The binder covered a largely nonpolar surface on Universal stress protein family 3 from Salinisphaera, formed by a strand near the target's C-terminus, the loops around it and one face of an early helix.

Target sequence: MSREILVPLDLSQPDSIELALPYAVQWARARDASVHLVTVLPDINAGMYPYVAVEATEESRQSAQDRLDEVAAEHIPADLNSATSVLIGRMPRYLIDEINRTHPDMVVMAAHDPGLADIFLGSVSGAVVGHAHCPVLVIRDPELHR

Starting sequence of the 89-residue minibinder: DEDEDENDLFLIFVFFQDMNLKAAEEFLEQLVEVFKGRVSEESYRRMREAVDEAIEALREQVSDDGEDDEEEITLLVQIKVAKILDLSQ

Modelled complex:
């Protein structure tokens, strides 16, 4: 029933958060939609030490959840509904699976790829564009040097 | 700061898959409306023109292949936009 704008975020890249969220908020207002923030953490359960990996994953998940809640409170106006999700798995596969599972009205994401020229999307955004069945807005800051 | 040469451009790519022509046109019109008053007048004009061209291209594509609304549409719209004016800076 609810319309949703899905925003994948890399919590290690605060510049990308500042780049993507203003656009997502504008779209959410225009379409009377909620904003769904998603981040993906690596799945360390595939390592050699599963008991340690499970405990470390839970601490990382909770830390990411706290950060997403902070980002939502800071960037999403109180009159808009928001949701946050922390996924555990490999990028970009788990993100694509979430998009195809939830069927958002659109995806808004930043591309922080140090690649060539202004036509290069980067590996994560390119994968999302190639597999999503909804409009995908990719915002790229061409002034990034990495 | 806006002193970054106003060439502090953000690239917006809009991709469509598995959308009918009417839905794609409505999305593109809403794209322009969402940013009205949120970007410089020049950026808005560029967005309006790019969207108009994209809609025309979509109509020609569908007309050439018949008027099947269920036909898969793939379109890339690339718009260079000056930094959006923050609503709540």
């Amino acid at each position: 029933m609810s319309r949703e704008i899905l925003v994948p975020l890399d919590l290690s890249q605060p510049d990308s958060i500042e780049l993507a969220l203003p656009y997502a908020v504008q779209w959410a207002r225009a379409r009377d939609a909620s904003v769904h923030l998603v981040t993906v953490l690596p799945d360390i359960n595939a390592g050699m030490y599963p008991y340690v990996a499970v405990e470390a994953t839970e601490e990382s998940r909770q830390s990411a959840q706290d950060r997403l809640d902070e980002v939502a409170a800071e960037h999403i106006p109180a009159d808009l509904n928001s949701a946050t999700s922390v996924l555990i798995g490999r990028m970009p596969r788990y993100l694509i699976d979430e998009i195809n599972r939830t069927h958002p009205d659109m995806v808004v994401m930043a591309a922080h790829d140090p690649g060539l020229a202004d036509i290069f999307l980067g590996s994560v955004s390119g994968a999302v564009v190639g597999h999503a069945h909804c409009p995908v807005l990719v915002i790229r800051d061409p002034e990034l040097h990495r | 700061d806006e002193d970054e040469d106003e060439n502090d451009l953000f690239l917006i790519f809009v991709f469509f898959q598995d959308m009918n022509l009417k839905a794609a046109e409505e999305f593109l019109e809403q794209l322009v409306e969402v940013f009205k008053g949120r970007v410089s007048e020049e950026s808005y004009r560029r967005m309006r023109e790019a969207v108009d061209e994209a809609i025309e291209a979509l109509r020609e594509q569908v007309s050439d292949d018949g008027e099947d609304d269920e036909e898969e549409i793939t379109l890339l719209v690339q718009i260079k936009v000056a930094k959006i004016l923050d609503l709540s800076q």

All structures and outcomes here came from computation, and no affinity was measured. Each candidate carried replacements in the binder and was compared with the parent sequence, the best design up to that point. The starting design had no reliable placement on the target.

The first candidate, Q17A+K80R, changed a loop glutamine and a lysine in the binder's second strand, neither with assignable contacts. Predicted affinity stayed about level. The binding mode remained unresolved, and the parent sequence was kept.

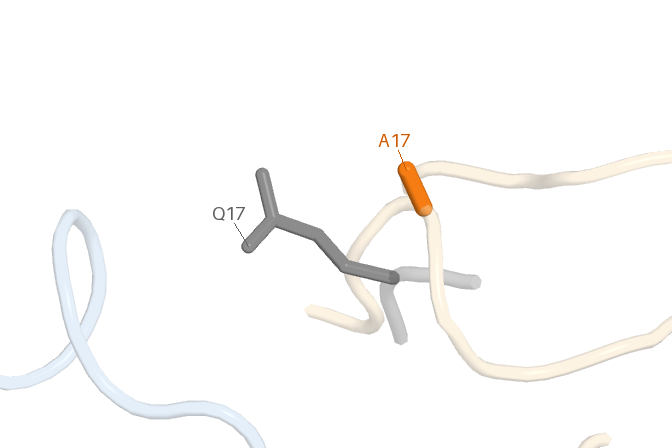
Q17A, with the old binder laid onto the new pose and no target residue near enough to draw; close-ups show old side chains in gray, new ones in orange and target residues in blue. These views use one predicted model apiece and draw its polar contacts as dashes; the text follows the consensus of the predictions, so the two can differ.

I12L exchanged an isoleucine in the binder's first strand, also without known partners, for its isomer. There was no appreciable predicted gain or loss. The model still could not place the binder with confidence, and the replacement was dropped.

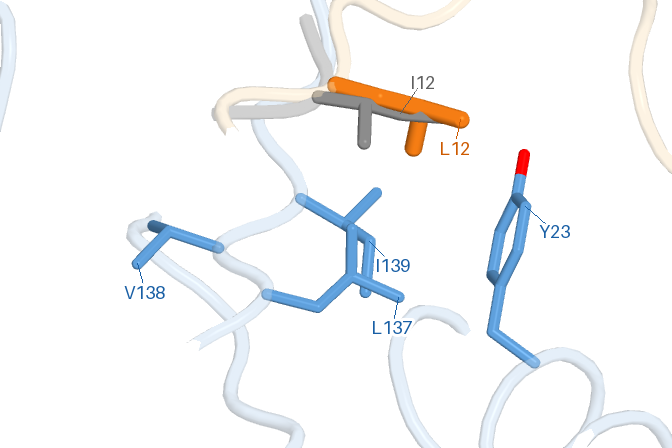
I12L beside target Tyr23, Leu137, Val138 and Ile139.

Q17Y put an aromatic ring at the loop position of Gln17, which still had no defined contacts. Predicted affinity hardly moved. As with alanine, no dependable pose emerged, so the starting design remained the parent sequence.

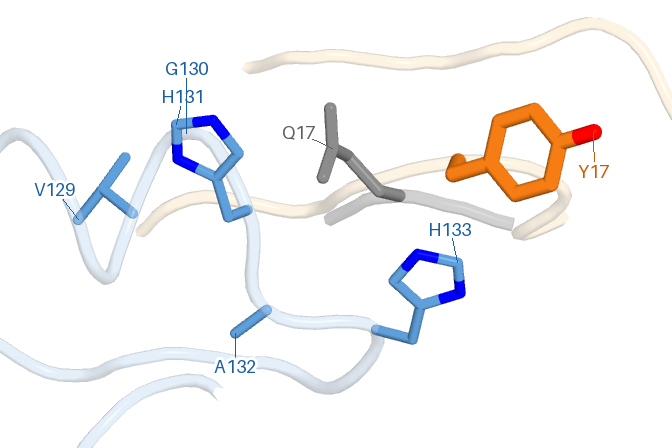
Q17Y near the target stretch from Val129 to His133.

L11D introduced a negative charge into the first strand, where Leu11 had no established partner. Predicted affinity rose, and this became the parent sequence. The binder now had a defined pose, with Asp11 lying against target Arg140 and forming both a salt bridge and a backbone-to-backbone hydrogen bond with it. Charge pairing, which leucine cannot offer, probably helped fix the register of the binder's strand along the target's.

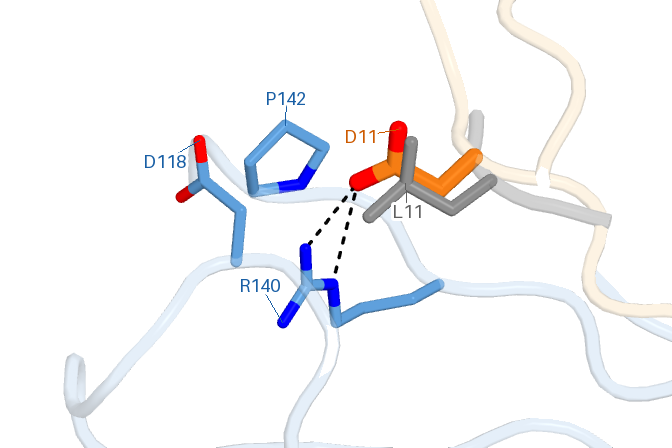
L11D with target Asp118, Arg140 and Pro142.

F15M+V34T altered both a strand and a helix of the binder. Phe15 had rested on target Val129 and shared a backbone hydrogen bond with Val136, while Val34 had touched target Gln26, Trp27 and Ala30. The result was a large predicted loss. The pose became uncertain again. A flexible methionine or a polar threonine could have loosened the nonpolar packing, but their effects were not separated.

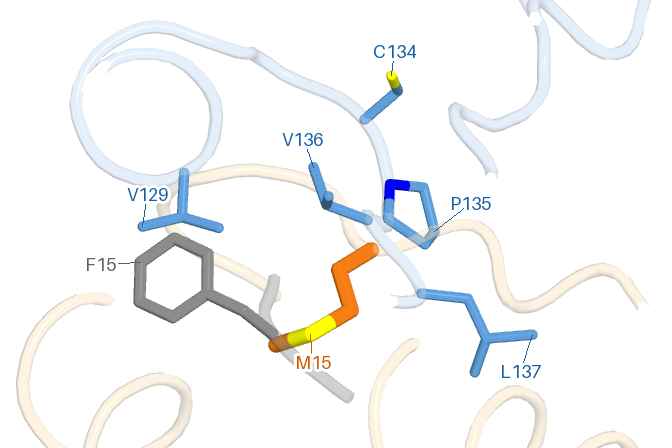
F15M laid onto the earlier design's pose, with target Val129 and Cys134 through Leu137.

In L31F+I84L, the outgoing residues were the binder's helical Leu31, against target Trp27, and its loop Ile84, against target Pro22 and Tyr23. Predicted affinity increased, and both replacements were carried forward. Phe31 kept Trp27 and also reached target Leu137, while Leu84 retained its predecessor's partners. Binder Gln17 and Asp18 lost hydrogen bonds to the target's Gly130 backbone and His133, respectively. A ring spanning the target's helix and strand may have outweighed those losses, though neither replacement was tested alone.

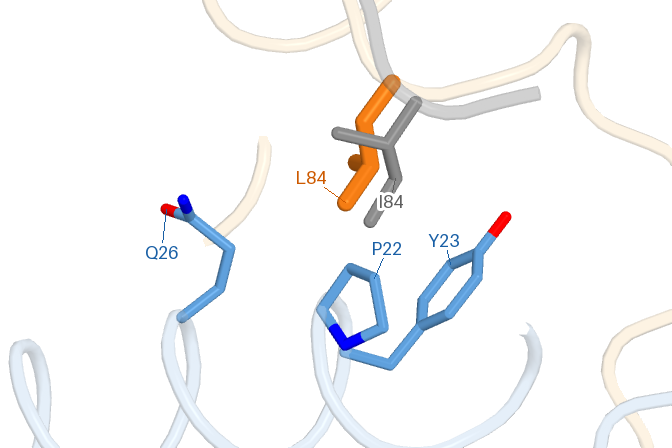
I84L with target Pro22, Tyr23 and Gln26.

L9I+F13H changed Leu9, which only grazed target Pro142, and Phe13, which lay on target Arg140 and hydrogen-bonded to Val138 through the backbone. The pair was expected to reduce affinity and was set aside. Ile9 remained marginal, and His13 kept the backbone bond but lost the packing on Arg140. Binder Met19 gained contact with target Cys134. The smaller, more polar ring at position 13 was the likelier cause, although it was not isolated.

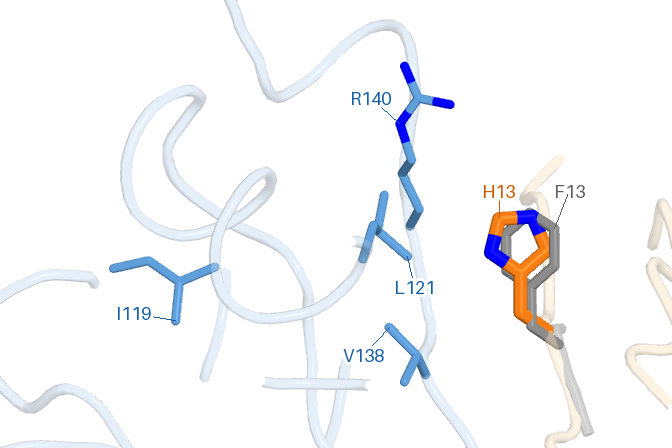
F13H with target Ile119, Leu121, Val138 and Arg140.

The next candidate was F10P+Q17L. Phe10 had contacted target Leu19 and Asp141, and Gln17 had brushed target Val129, Gly130 and Ala132. Predicted affinity fell sharply. The pose shifted, leaving Pro10 without a lasting contact, Leu17 on target Pro135 and binder Phe13 on target Tyr23, Leu137 and Ile139. Binder Asp11 lost its salt bridge and backbone bond to Arg140, and binder Ile12 left Tyr23. Proline has no amide hydrogen and suits strands poorly, so it plausibly disturbed the pairing, though Leu17 may have contributed.

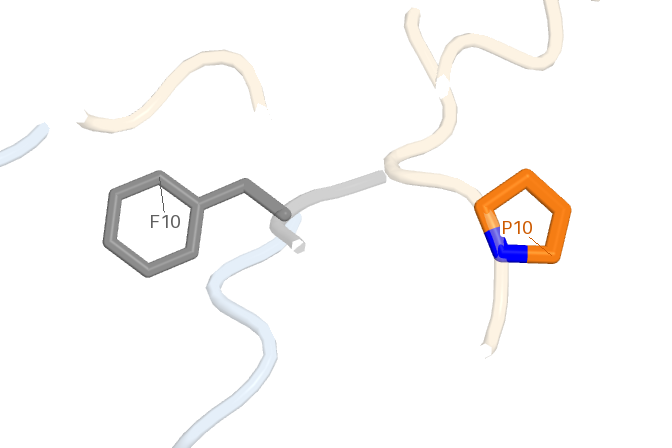
F10P, with the old binder laid onto the new pose and no target residue close enough to show.

F31E put a carboxylate in place of the ring that touched target Trp27 and Leu137. A large predicted loss followed. Glu31 still met Trp27 but not Leu137. Binder Arg38 lost its hydrogen bond and packing with target Gln26, which binder Leu85 now touched. Burying a charge in a nonpolar site was probably costly, consistent with leucine and phenylalanine both having been accommodated there.

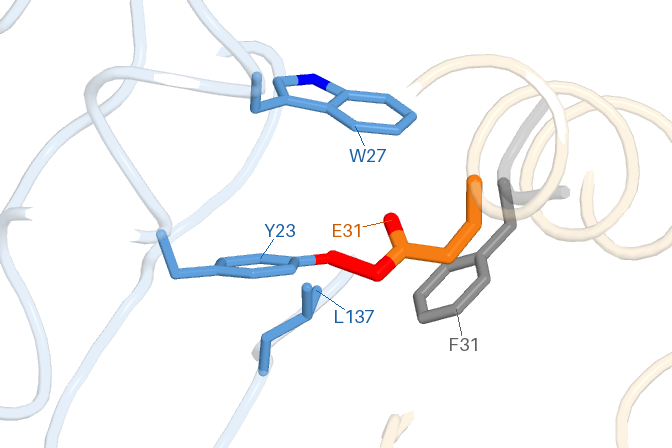
F31E with target Tyr23, Trp27 and Leu137.

F10Y added a hydroxyl to the ring lying on target Leu19 and Asp141. Predicted affinity was essentially unchanged, and the parent sequence stood. Tyr10 kept both partners and added target Ile139. Binder Gln17 and Asp18 gained hydrogen bonds to the target's Ala132 backbone and His133, while binder Phe15 lost touch with target Val138. Either aromatic ring seemed to suit position 10.

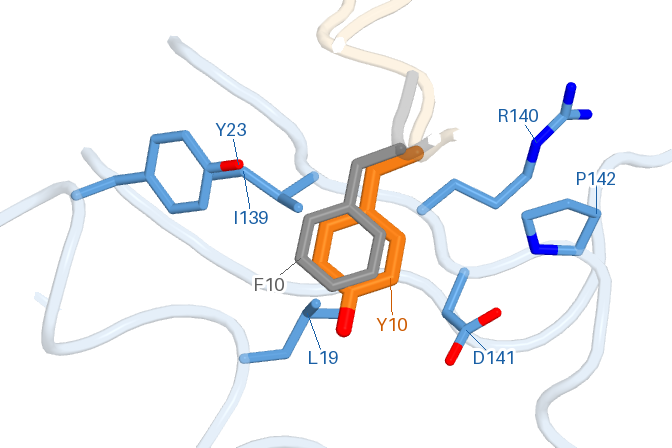
F10Y with target Leu19, Tyr23 and Ile139 through Pro142.

M19N replaced a loop methionine that rested on target Pro135. Predicted affinity decreased. Asn19 made no consistent contact with the target, presumably because its short, polar side chain could not cover the proline ring as methionine had.

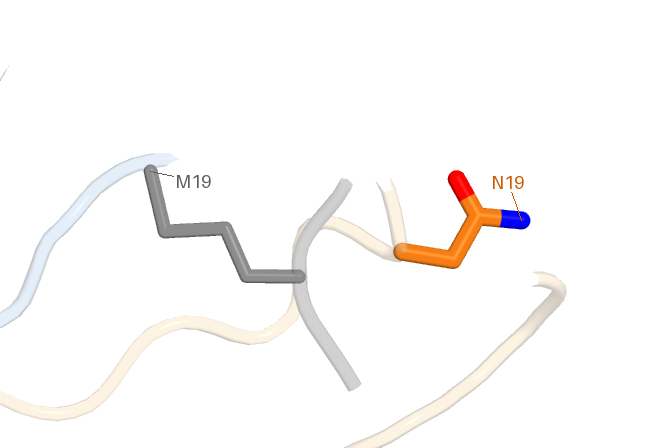
M19N, with the old binder laid onto the new pose and no target residue within drawing range.

I12A+A82M shrank one side chain and enlarged another. Ile12 had sat against target Tyr23 and Leu137, whereas Ala82 had scarcely reached Tyr23. Together they gave a predicted loss. Ala12 only skimmed target Leu137, Val138 and Ile139, and binder Val14 lost its contact with Leu137. Met82 made a hydrogen bond to Tyr23 through its backbone, which may not have compensated for the thinner packing along the strand.

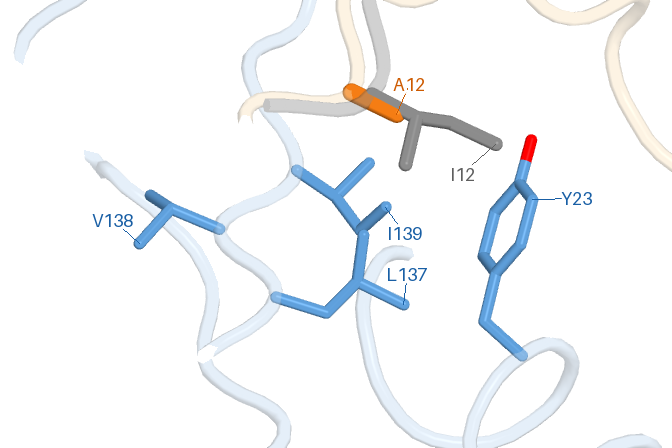
I12A with target Tyr23, Leu137, Val138 and Ile139.

F15I removed a ring that by then contacted target Phe120, Val129, Val136 and Val138. This was expected to enhance affinity, and the candidate became the parent sequence. Ile15 kept the backbone bond to Val136 and nestled against target Phe120 and Val124. Having fewer partners did not explain the improvement. Isoleucine's beta-branched shape favors strands, which might also account for methionine faring poorly in the earlier paired replacement.

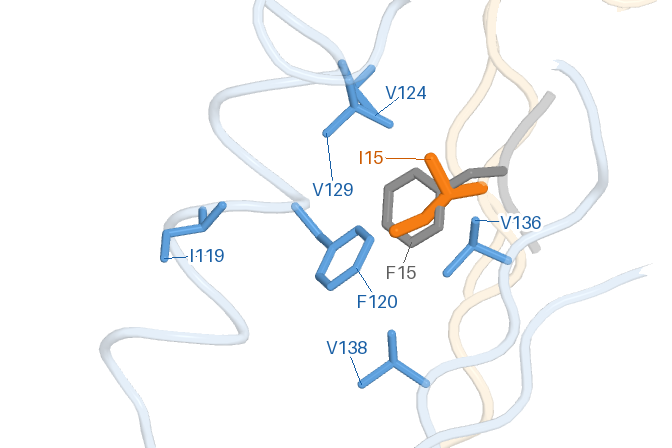
F15I among target Ile119, Phe120, Val124, Val129, Val136 and Val138.

F35W enlarged a helix residue that lay across target Tyr23, Gln26 and Trp27. Predicted affinity fell, so Phe35 stayed. Trp35 held the first two partners but lost Trp27, suggesting that the bulkier indole could not settle into the same space.

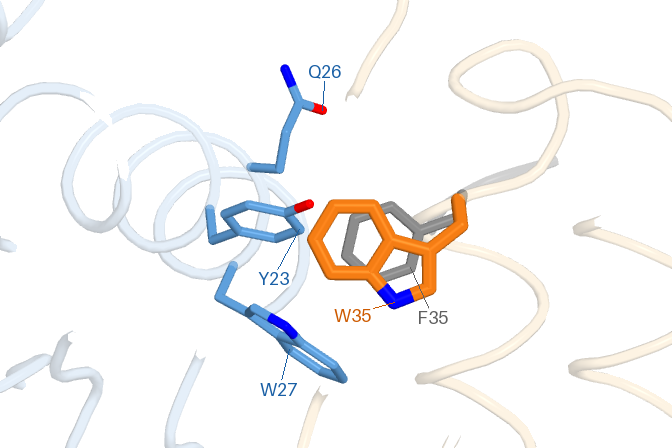
F35W with target Tyr23, Gln26 and Trp27.

F16V+Q30E changed Phe16, which touched target Pro135, and Gln30, which leaned on target Trp27 and hydrogen-bonded to Arg31. The combination brought a predicted gain and became the parent sequence. Val16 had no persistent target contact, while Glu30 kept Trp27 and formed a salt bridge with Arg31. Binder Phe13 gained target Leu121, Ile15 traded target Phe120 for Val136, and Gln17 bonded to the backbone of target Ala132. Both the charge pair and a better-seated strand could have helped.

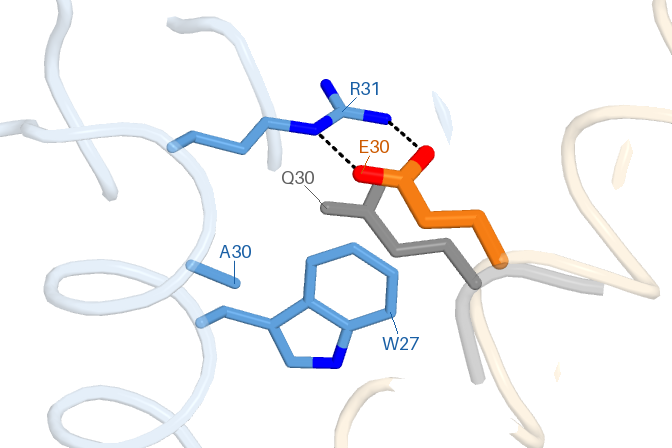
Q30E with target Trp27, Ala30 and Arg31.

V16F restored the ring in place of the non-contacting valine, leaving Glu30 as it was. Predicted affinity decreased. Phe16 regained target Pro135, and binder Ile12, Ile15 and Phe27 picked up target Ile139, Phe120 and Leu137, respectively. However, Ile15 left target Val136, and Gln17 lost its hydrogen bonds to the backbone of target Val129 and Ala132. Valine therefore mattered in its own right and was retained, perhaps because it let the neighboring residues sit better.

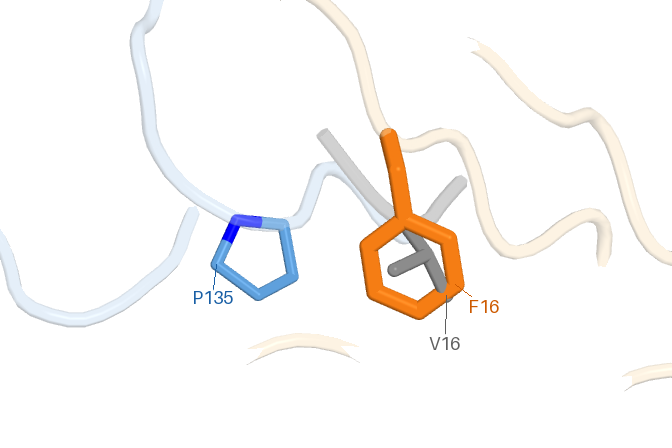
V16F beside target Pro135.

F13Y added a hydroxyl to a ring that contacted target Leu121, Val138 and Arg140. Predicted affinity held roughly steady, and the replacement was not adopted. Tyr13 preserved those contacts and the backbone bond to Val138, and also reached target Phe120. Unlike histidine, it kept the six-membered ring, which may be what this position needed.

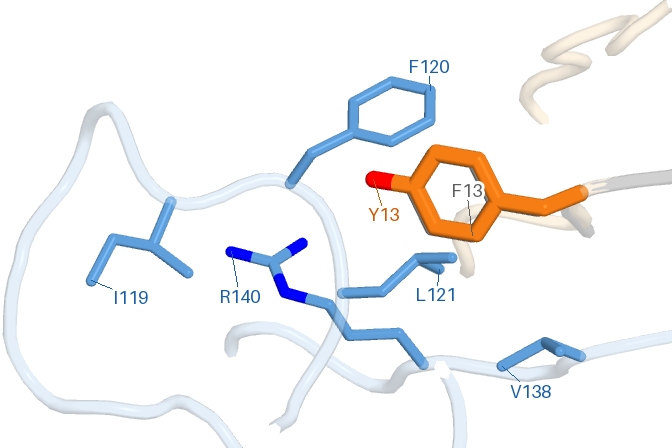
F13Y with target Ile119, Phe120, Leu121, Val138 and Arg140.

S88N changed a loop serine with no regular target contact. It was expected to leave affinity about the same, and the parent sequence was kept. Asn88 was similarly unengaged, as might be expected outside the interface.

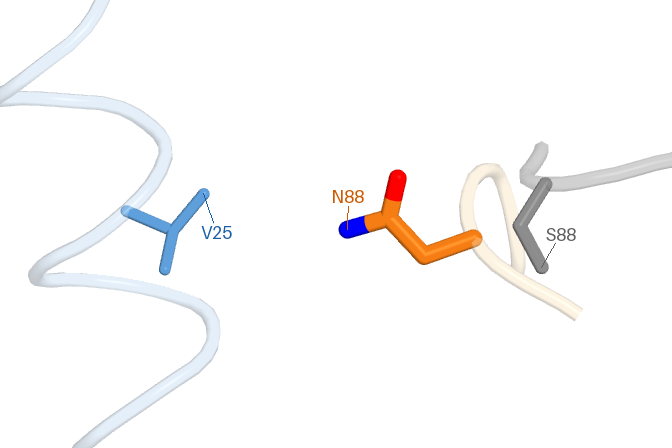
S88N, with the old binder laid onto the new pose and target Val25 drawn.

The best design overall was the F16V+Q30E candidate, which carried L11D+F15I+F16V+Q30E+L31F+I84L relative to the start. It showed a large predicted gain over the starting design and a confidently modelled interface.

Final sequence: DEDEDENDLFDIFVIVQDMNLKAAEEFLEEFVEVFKGRVSEESYRRMREAVDEAIEALREQVSDDGEDDEEEITLLVQIKVAKLLDLSQ

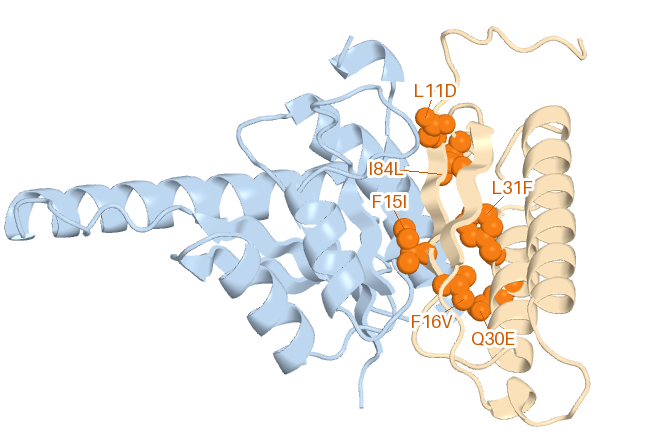
The final complex, with the target in pale blue, the binder in pale orange and side chains that differ from the start as orange spheres.

The predictions favored a binder strand paired with the target's strand, with backbone bonds from binder positions 11, 13 and 15 to target Arg140, Val138 and Val136. Along it they preferred aspartate at 11 opposite Arg140, phenylalanine or tyrosine at 10 and 13, and branched nonpolar residues at 12, 15 and 16. In the following loop, binder Gln17 bonded to the backbone of target Val129, Ala132 and Cys134, and position 19 did better with methionine covering target Pro135.

On the target's helix, the predictions favored nonpolar side chains around Trp27, supplied by binder Phe27, Phe31, Val34 and Phe35, with Leu84 on target Pro22 and Tyr23. Binder Glu30 complemented target Arg31, though its own benefit was not established. The clearest things to avoid were glutamate at binder position 31, tryptophan at 35, asparagine at 19 and phenylalanine at 16. Proline at 10, alanine at 12, histidine at 13, methionine at 15 and threonine at 34 were also suspect, but each was seen only alongside another replacement.